Q: What is the target?

A: The ascorbate-specific IIB component of a phosphotransferase system from Entomoplasmatales, or possibly one domain of it.

Q: The target sequence is: MKFVAVCGQGLGSSLIIEMSIRDILISMGRDDIEVEHTNLNSFNNGDPSIDAVICGIDLADSIDFENKIVLNNLLDKEEIEEKLSEFFKENAM

The starting design, a 90-residue minibinder, is: GPPPRVVTLTFSQSEMLRRLFETFPNAEYDEAEGRYILDARGDEMVVDGELYRIRNLYAEIEPDPNDPNRYIIRLIIYLIPADAPDDAQQ

Structure prediction before any mutation:
Amino acid sequence: MKFVAVCGQGLGSSLIIEMSIRDILISMGRDDIEVEHTNLNSFNNGDPSIDAVICGIDLADSIDFENKIVLNNLLDKEEIEEKLSEFFKENAM
Amino acid sequence: GPPPRVVTLTFSQSEMLRRLFETFPNAEYDEAEGRYILDARGDEMVVDGELYRIRNLYAEIEPDPNDPNRYIIRLIIYLIPADAPDDAQQ
């Protein structure tokens, strides 16, 4: 299972988000989930291995992907954990 | 507009240390401050529904006292509103 964090341009922003998501997934006992980061220009929405995209509200309308986890604060680990928990519940994971 | 912000994030992961330096291969160590300077200037992030950009990114890295094979990574992130003038001299 693979989640992809998408930022607009810089790889530094994407890495920070990836580090946060990975840390939270480990604390939730889900270290089985692979996390990658990319920018909007490199994102491949046709990749069948991607199970969810994580992005800020600034990019949500620009990303053509069904399973999107949209964040209001990319630096808020409590929001990230809440949104991940909701996604797992909604998808019986 | 929204005020500048400083956010600190702490991680305890061995795997992300390698990825950090792969992302920032030219990171420089500031001996006076005891931290790495990471070049993420201008990278955008949404914080509390508002768009910011990174002015400065630093990493303090130390061995995890509870696990000798892990590191504690503390990211210190200086953010300015995305439309603010860039203060390049800092």
């Amino acid at each position: 299972m693979k989640f992809v964090a998408v930022c607009g341009q810089g790889l530094g922003s994407s890495l920070i988000i990836e580090m946060s998501i990975r840390d939270i997934l480990i604390s939730m006992g889900r270290d089985d989930i692979e996390v990658e980061h990319t920018n909007l220009n490199s994102f491949n929405n046709g990749d069948p291995s991607i199970d969810a995209v994580i992005c800020g509200i600034d990019l949500a309308d620009s990303i053509d992907f069904e399973n999107k986890i949209v964040l209001n604060n990319l630096l808020d680990k409590e929001e990230i954990e809440e949104k991940l928990s909701e996604f797992f519940k909604e998808n019986a994971m | 507009g929204p005020p500048p912000r400083v956010v600190t994030l702490t991680f305890s992961q061995s795997e992300m240390l390698r990825r950090l330096f792969e992302t920032f291969p030219n990171a420089e160590y500031d001996e006076a401050e005891g931290r790495y300077i990471l070049d993420a200037r201008g990278d955008e992030m949404v914080v509390d529904g508002e768009l910011y950009r990174i002015r400065n990114l630093y990493a303090e890295i130390e061995p995890d006292p509870n696990d000798p094979n892990r590191y504690i990574i503390r990211l210190i992130i200086y953010l300015i509103p995305a439309d603010a003038p860039d203060d390049a001299q800092q």

Where is the site?

A: It spans the target's helical stretch from L11 to D23, helical K77, and loop residues G10, I57, D58 and N72 to L75. All structures and binding effects here are computed, not measured.

Q: Each round alters the current lead, initially the starting design. True or false: V7L/E44Y costs the binder some binding.

A: True, predicted binding falls. Both strand residues keep their main contacts, L7 with target L75 and Y44 through its backbone with target S13. Removing the charge near target D58 brings no evident benefit, and the binder's helix loses contacts for unclear reasons.

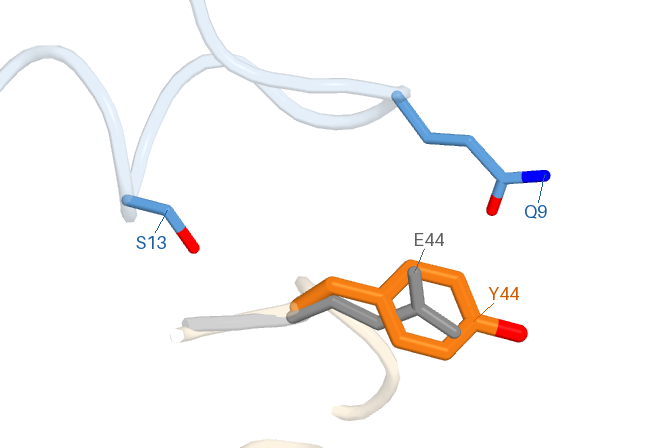
E44Y beside target Q9 and S13, with the old side chain gray, the new orange and target residues blue. Each close-up shows one of several predicted models, with close polar atoms joined by dashes; the discussion ignores those that don't recur across predictions.

Q: After F11Y/L20K/L51Y, does binding go down?

A: Yes, in the model. Y11 hydrogen-bonds to target S20 but loses K77, while Y51 stays against target D58. On the helix, K20 trades a hydrophobic contact with target L15 for a salt bridge to E18, near the like charge of R22, possibly a poor exchange.

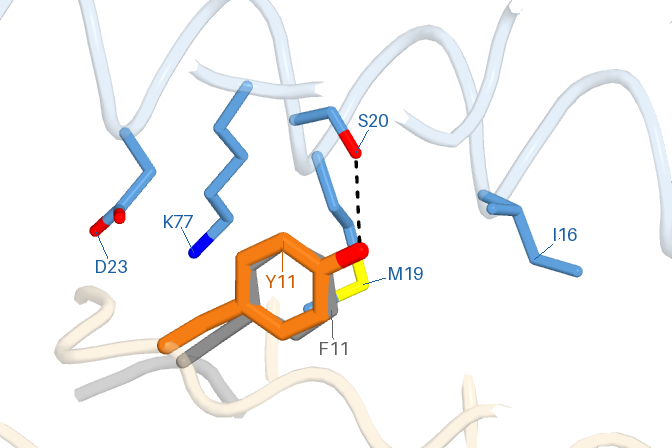
F11Y with target I16, M19, S20, D23 and K77.

Q: Would T10W/Q13E be a gain or a loss?

A: Neither, as predicted. W10 keeps the backbone hydrogen bond to target K77, which needs no particular side chain. E13 gives up target M19, R22 and D23, suggesting that the glutamine's contacts are dispensable.

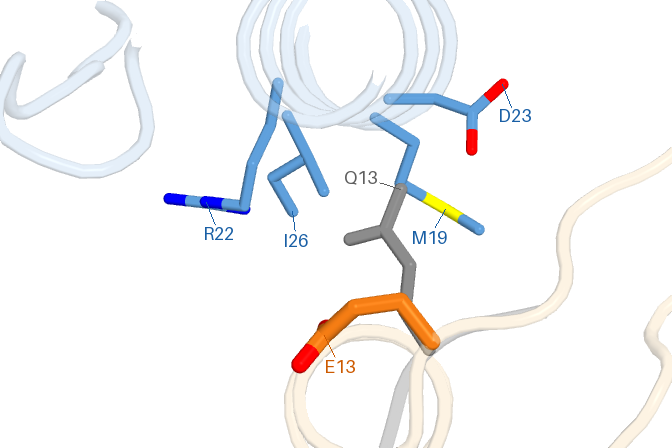
Q13E with target M19, R22, D23 and I26.

Q: True or false: F11Y/F21M/M45F weakens binding.

A: False, modelled binding holds. Y11 again bonds to target S20, and position 21 has no steady contact either way. The larger F45 loses target L74 but keeps I16 and L75 and adds S13 and I17, so an aromatic ring seems to fit.

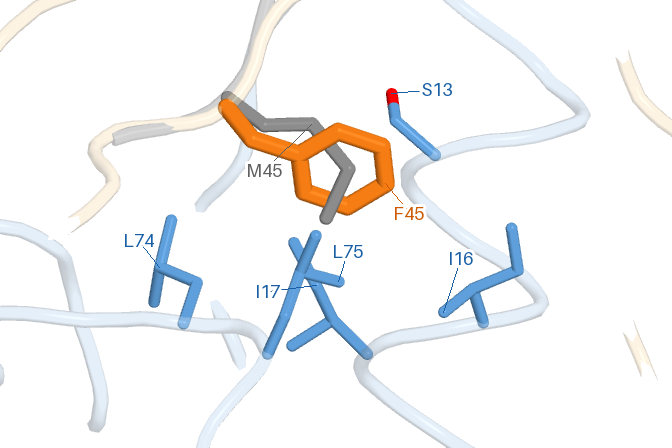
M45F with target S13, I16, I17, L74 and L75.

Q: Does binding drop with F11V/Q13E?

A: No, it is predicted to stay level. Small V11 only grazes target M19, and E13 has no steady partner. Binder L9 now reaches M19, and binder T8 takes over the backbone bond to target K77, perhaps compensating.

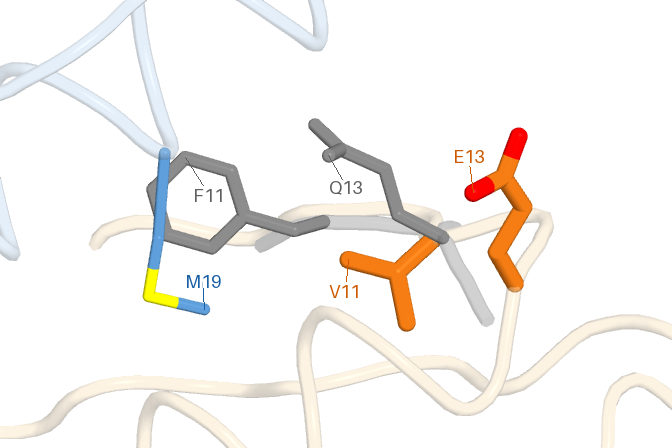
F11V/Q13E near target M19, with the old binder laid onto the new pose.

Q: Is F11L/M45A a gain or a loss?

A: Neither, by the computation. L11 preserves contact with target M19, S20 and D23. A45 sheds most of methionine's hydrophobic contacts, but binder L9 gains target K77 and binder S12 bonds to target D23, which may offset that.

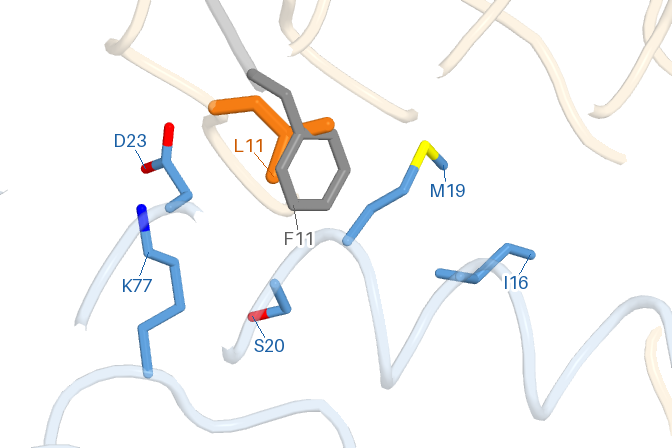
F11L with target I16, M19, S20, D23 and K77.

Q: True or false: D48L/G49Y costs binding.

A: True, and the predicted loss is large. In the lead, both loop residues make backbone hydrogen bonds with target N72, and D48 also bonds to N73. The variant has no reliable placement. The loop may need glycine's flexibility or a small polar residue at 48, but the substitutions cannot be separated.

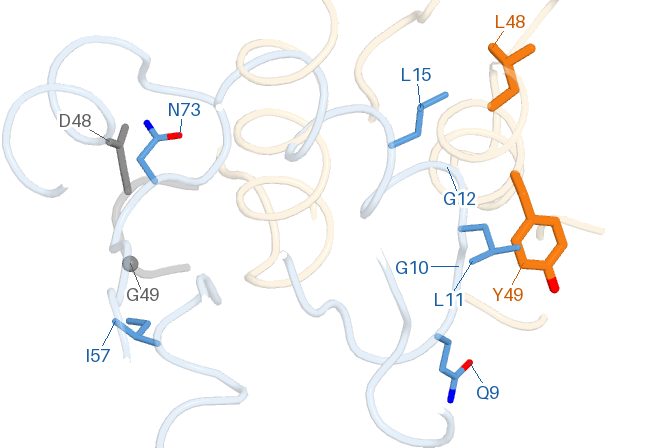
D48L/G49Y laid onto the earlier pose, with target residues including G10, L15, I57 and N73.

Q: Does binding go down after V7F/F11W/L20Y?

A: Yes, it is expected to. F7 still meets target L75, but W11 loses target M19 and K77, and Y20 moves from target L15 to M19. Binder T10's bond to K77 also goes. The added bulk may disturb the fit.

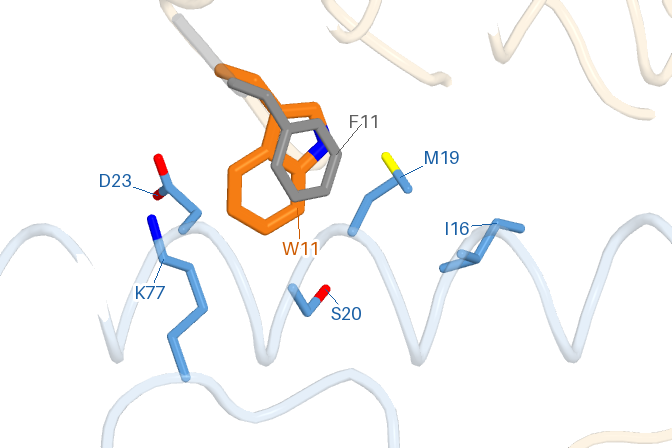
F11W with target I16, M19, S20, D23 and K77.

Q: Would E15F/F24Y/D48T be a gain or a loss?

A: Neither, in the prediction. F15 lies against target R22 and I26, while Y24 keeps target L15 and hydrogen-bonds to the G12 backbone. Small, polar T48 preserves the bonds to target N72 and N73, so aspartate's charge appears unnecessary.

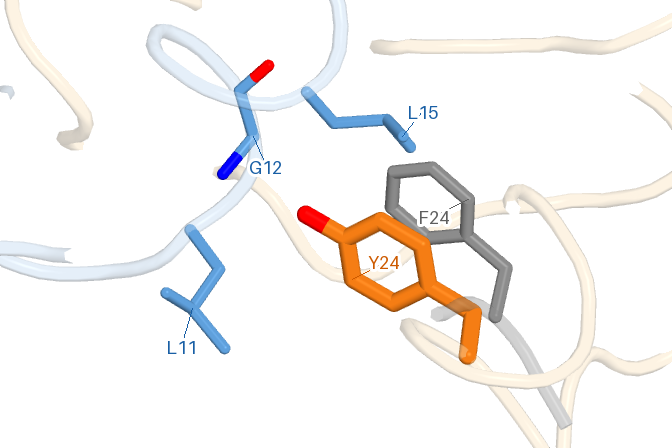
F24Y with target L11, G12 and L15.

Q: True or false: Q13M/R19M weakens binding.

A: False, predicted binding improves, and this becomes the current lead. M13 loses a hydrogen bond but adds target I26 to R22 and D23. Binder M19 gives up the salt bridge to target E18, escapes repulsion from R22 and reaches L15. More nonpolar contact along the helix may explain the gain.

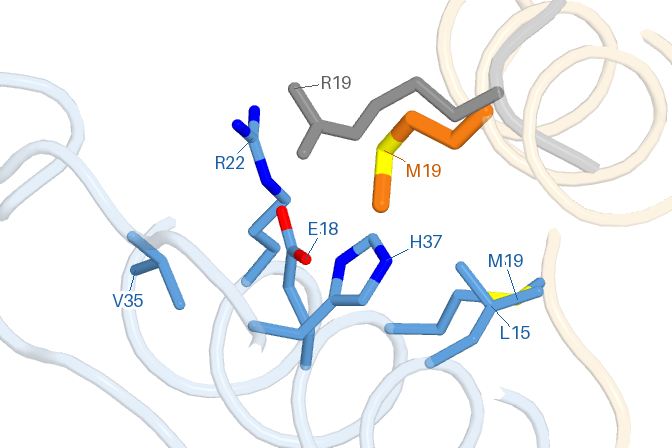
R19M with target L15, E18, M19, R22, V35 and H37.

Q: After R5Q/M19K/D43E, does binding go down?

A: No, it rises in the model, and all these substitutions carry forward. Position 5 has no steady contact before or after. K19 restores the salt bridge to target E18, keeps L15 and bonds to the V35 backbone, despite nearby R22. The longer E43 retains aspartate's bonds to the target's G12 and S13 backbone, adding the L11 backbone and S13 side chain. Backbone amides at a helix's start typically welcome a negative charge, though K19 may share the credit.

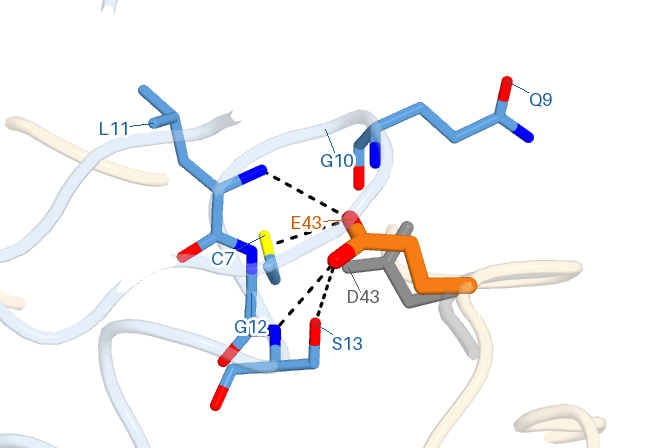
D43E with target C7 and Q9 to S13.

Q: Is V7D/F24A/D48H a gain or a loss?

A: A large predicted loss. D7 puts a charge against hydrophobic target L75, and A24 abandons target G12 and L15. H48 keeps the bond to target N73 but loses the backbone bond to N72. Any of these could contribute.

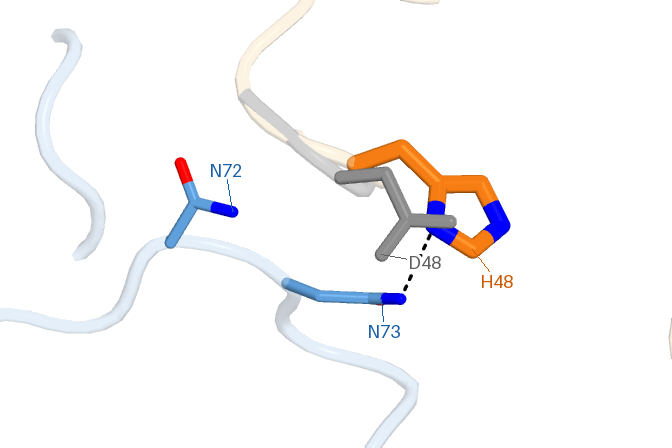
D48H with target N72 and N73.

Q: True or false: E43M/D48E costs binding.

A: True, modelled binding falls steeply. M43 touches target G12 but makes none of glutamate's hydrogen bonds. E48 keeps target N72 and loses N73, and binder K19 loses its bond to target V35. Polar anchoring seems weakened in several places.

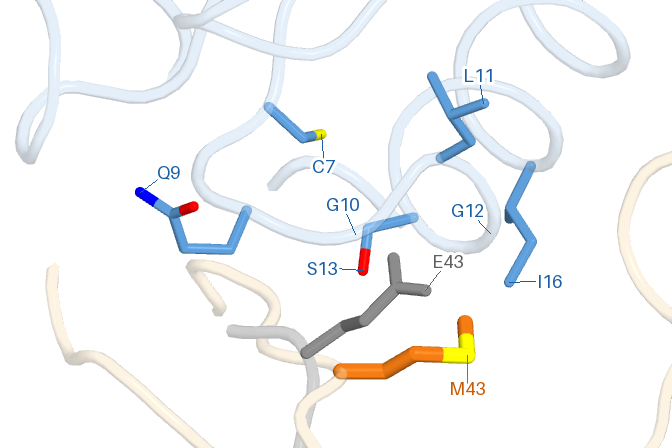
E43M with target C7, Q9 to S13 and I16.

Q: Does binding drop with E44M/L51N/L57Q?

A: Yes, sharply, in the prediction. M44 removes the charge near target D58 and regains a backbone bond to S13. But polar N51 and Q57 scarcely reach target D58 and I16, where the leucines rested, and binder M45 also loses I16. Lost hydrophobic packing is a plausible cause.

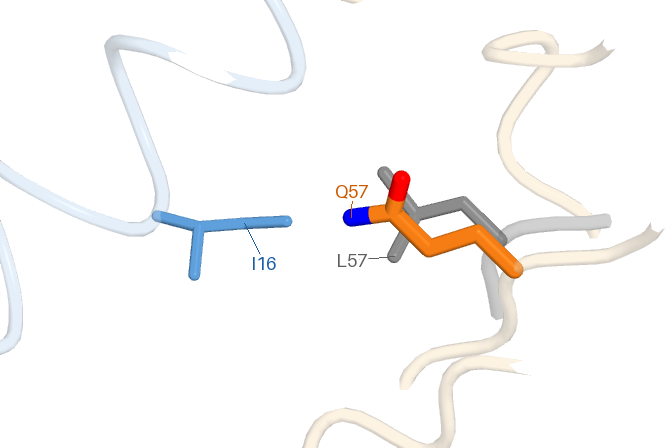
L57Q with target I16.

Q: Would E43I/M45S/I73L be a gain or a loss?

A: A large computed loss. L73 keeps target M19, but I43 cannot reproduce glutamate's hydrogen bonds, and S45 only brushes target L74 and L75. Since alanine at 45 was tolerated in an earlier design, position 43 is the stronger suspect.

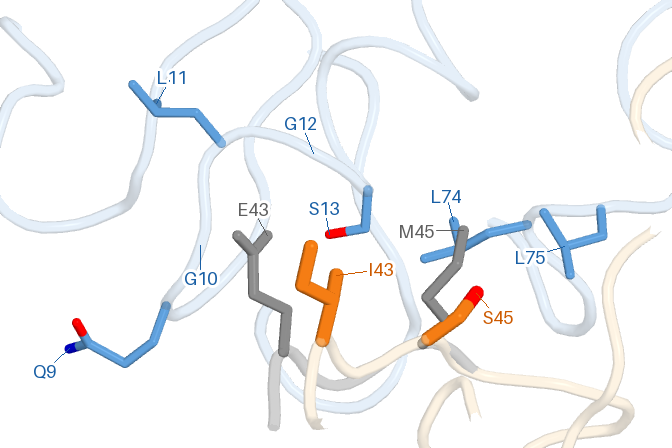
E43I/M45S with target Q9 to S13, L74 and L75.

Q: True or false: L9Y/I73M/L79A weakens binding.

A: True, by a wide predicted margin. Y9, where leucine made only light contact, bonds to target I16 and S20, while binder F11 loses target M19 and S20. M73 keeps target M19, and A79 loses a faint contact with target L75. Tyrosine may displace its neighbour, or the binder's own packing may suffer.

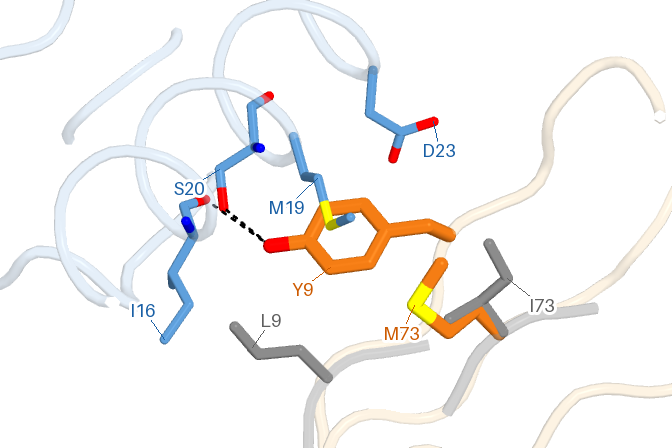
L9Y/I73M with target I16, M19, S20 and D23, the old binder laid onto the new pose.

Q: After G42L/E43Y, does binding go down?

A: Yes, predicted binding falls a long way. L42 adds just a glancing contact with target Q9, and Y43 keeps only target G12, without hydrogen bonds. This again points to the glutamate, although losing the neighbouring glycine could matter too.

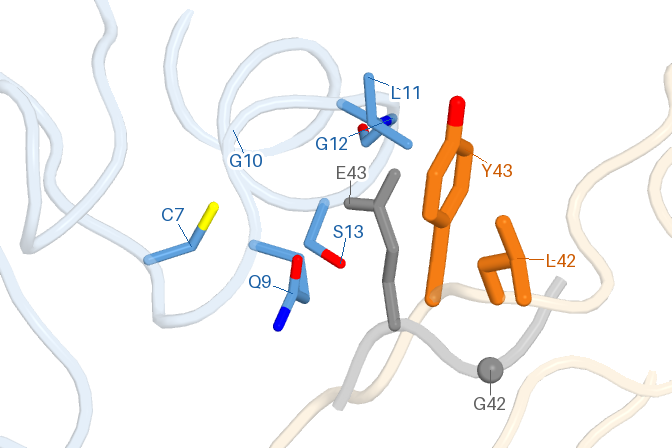
G42L/E43Y with target C7 and Q9 to S13.

Q: Is S14E/E22G/Y52R a gain or a loss?

A: A predicted gain, and it becomes the current lead. None of these positions steadily contacts the target, before or after. The first strand shifts, with binder L9 gaining target M19 and S20 as F11 loses S20 and D23. The effect is presumably indirect, and the contacts do not explain it.

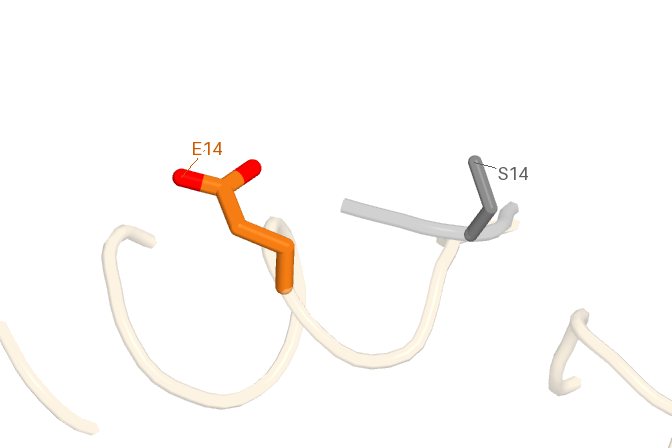
S14E with the old binder laid onto the new pose, and no target residue near enough to draw.

Q: Which design is best overall?

A: This last one, predicted to bind far better than the start, with a confidently modelled interface. It carries R5Q/Q13M/S14E/R19K/E22G/D43E/Y52R.

Its sequence is: GPPPQVVTLTFSMEEMLRKLFGTFPNAEYDEAEGRYILDARGEEMVVDGELRRIRNLYAEIEPDPNDPNRYIIRLIIYLIPADAPDDAQQ

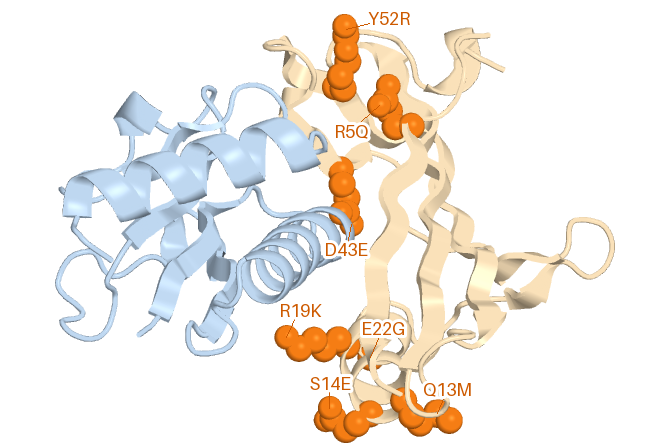
The final complex, with the target pale blue, the binder pale orange and side chains differing from the start as orange spheres.

Q: What does this target want from a binder?

A: The predictions favor an acidic residue at binder position 43, probably best as glutamate, bonding to the target around G12 and S13. They favor small polar 48 and glycine 49 against target N72 and N73, with V46 pairing backbones with target L74. Lysine at binder 19 suits target L15 and E18.

Around these, they favor keeping nonpolar binder side chains: V7 at target L75, L9 at M19, F24 near G12, L51 at D58 and L57 at I16. Positions 11, 13 and 45 appear more tolerant.

With the caution that substitutions always came in groups, the predictions argue against hydrophobic or aromatic residues at 43, bulk at 9, 48 or 49, and charged or polar replacements at 7, 51 and 57.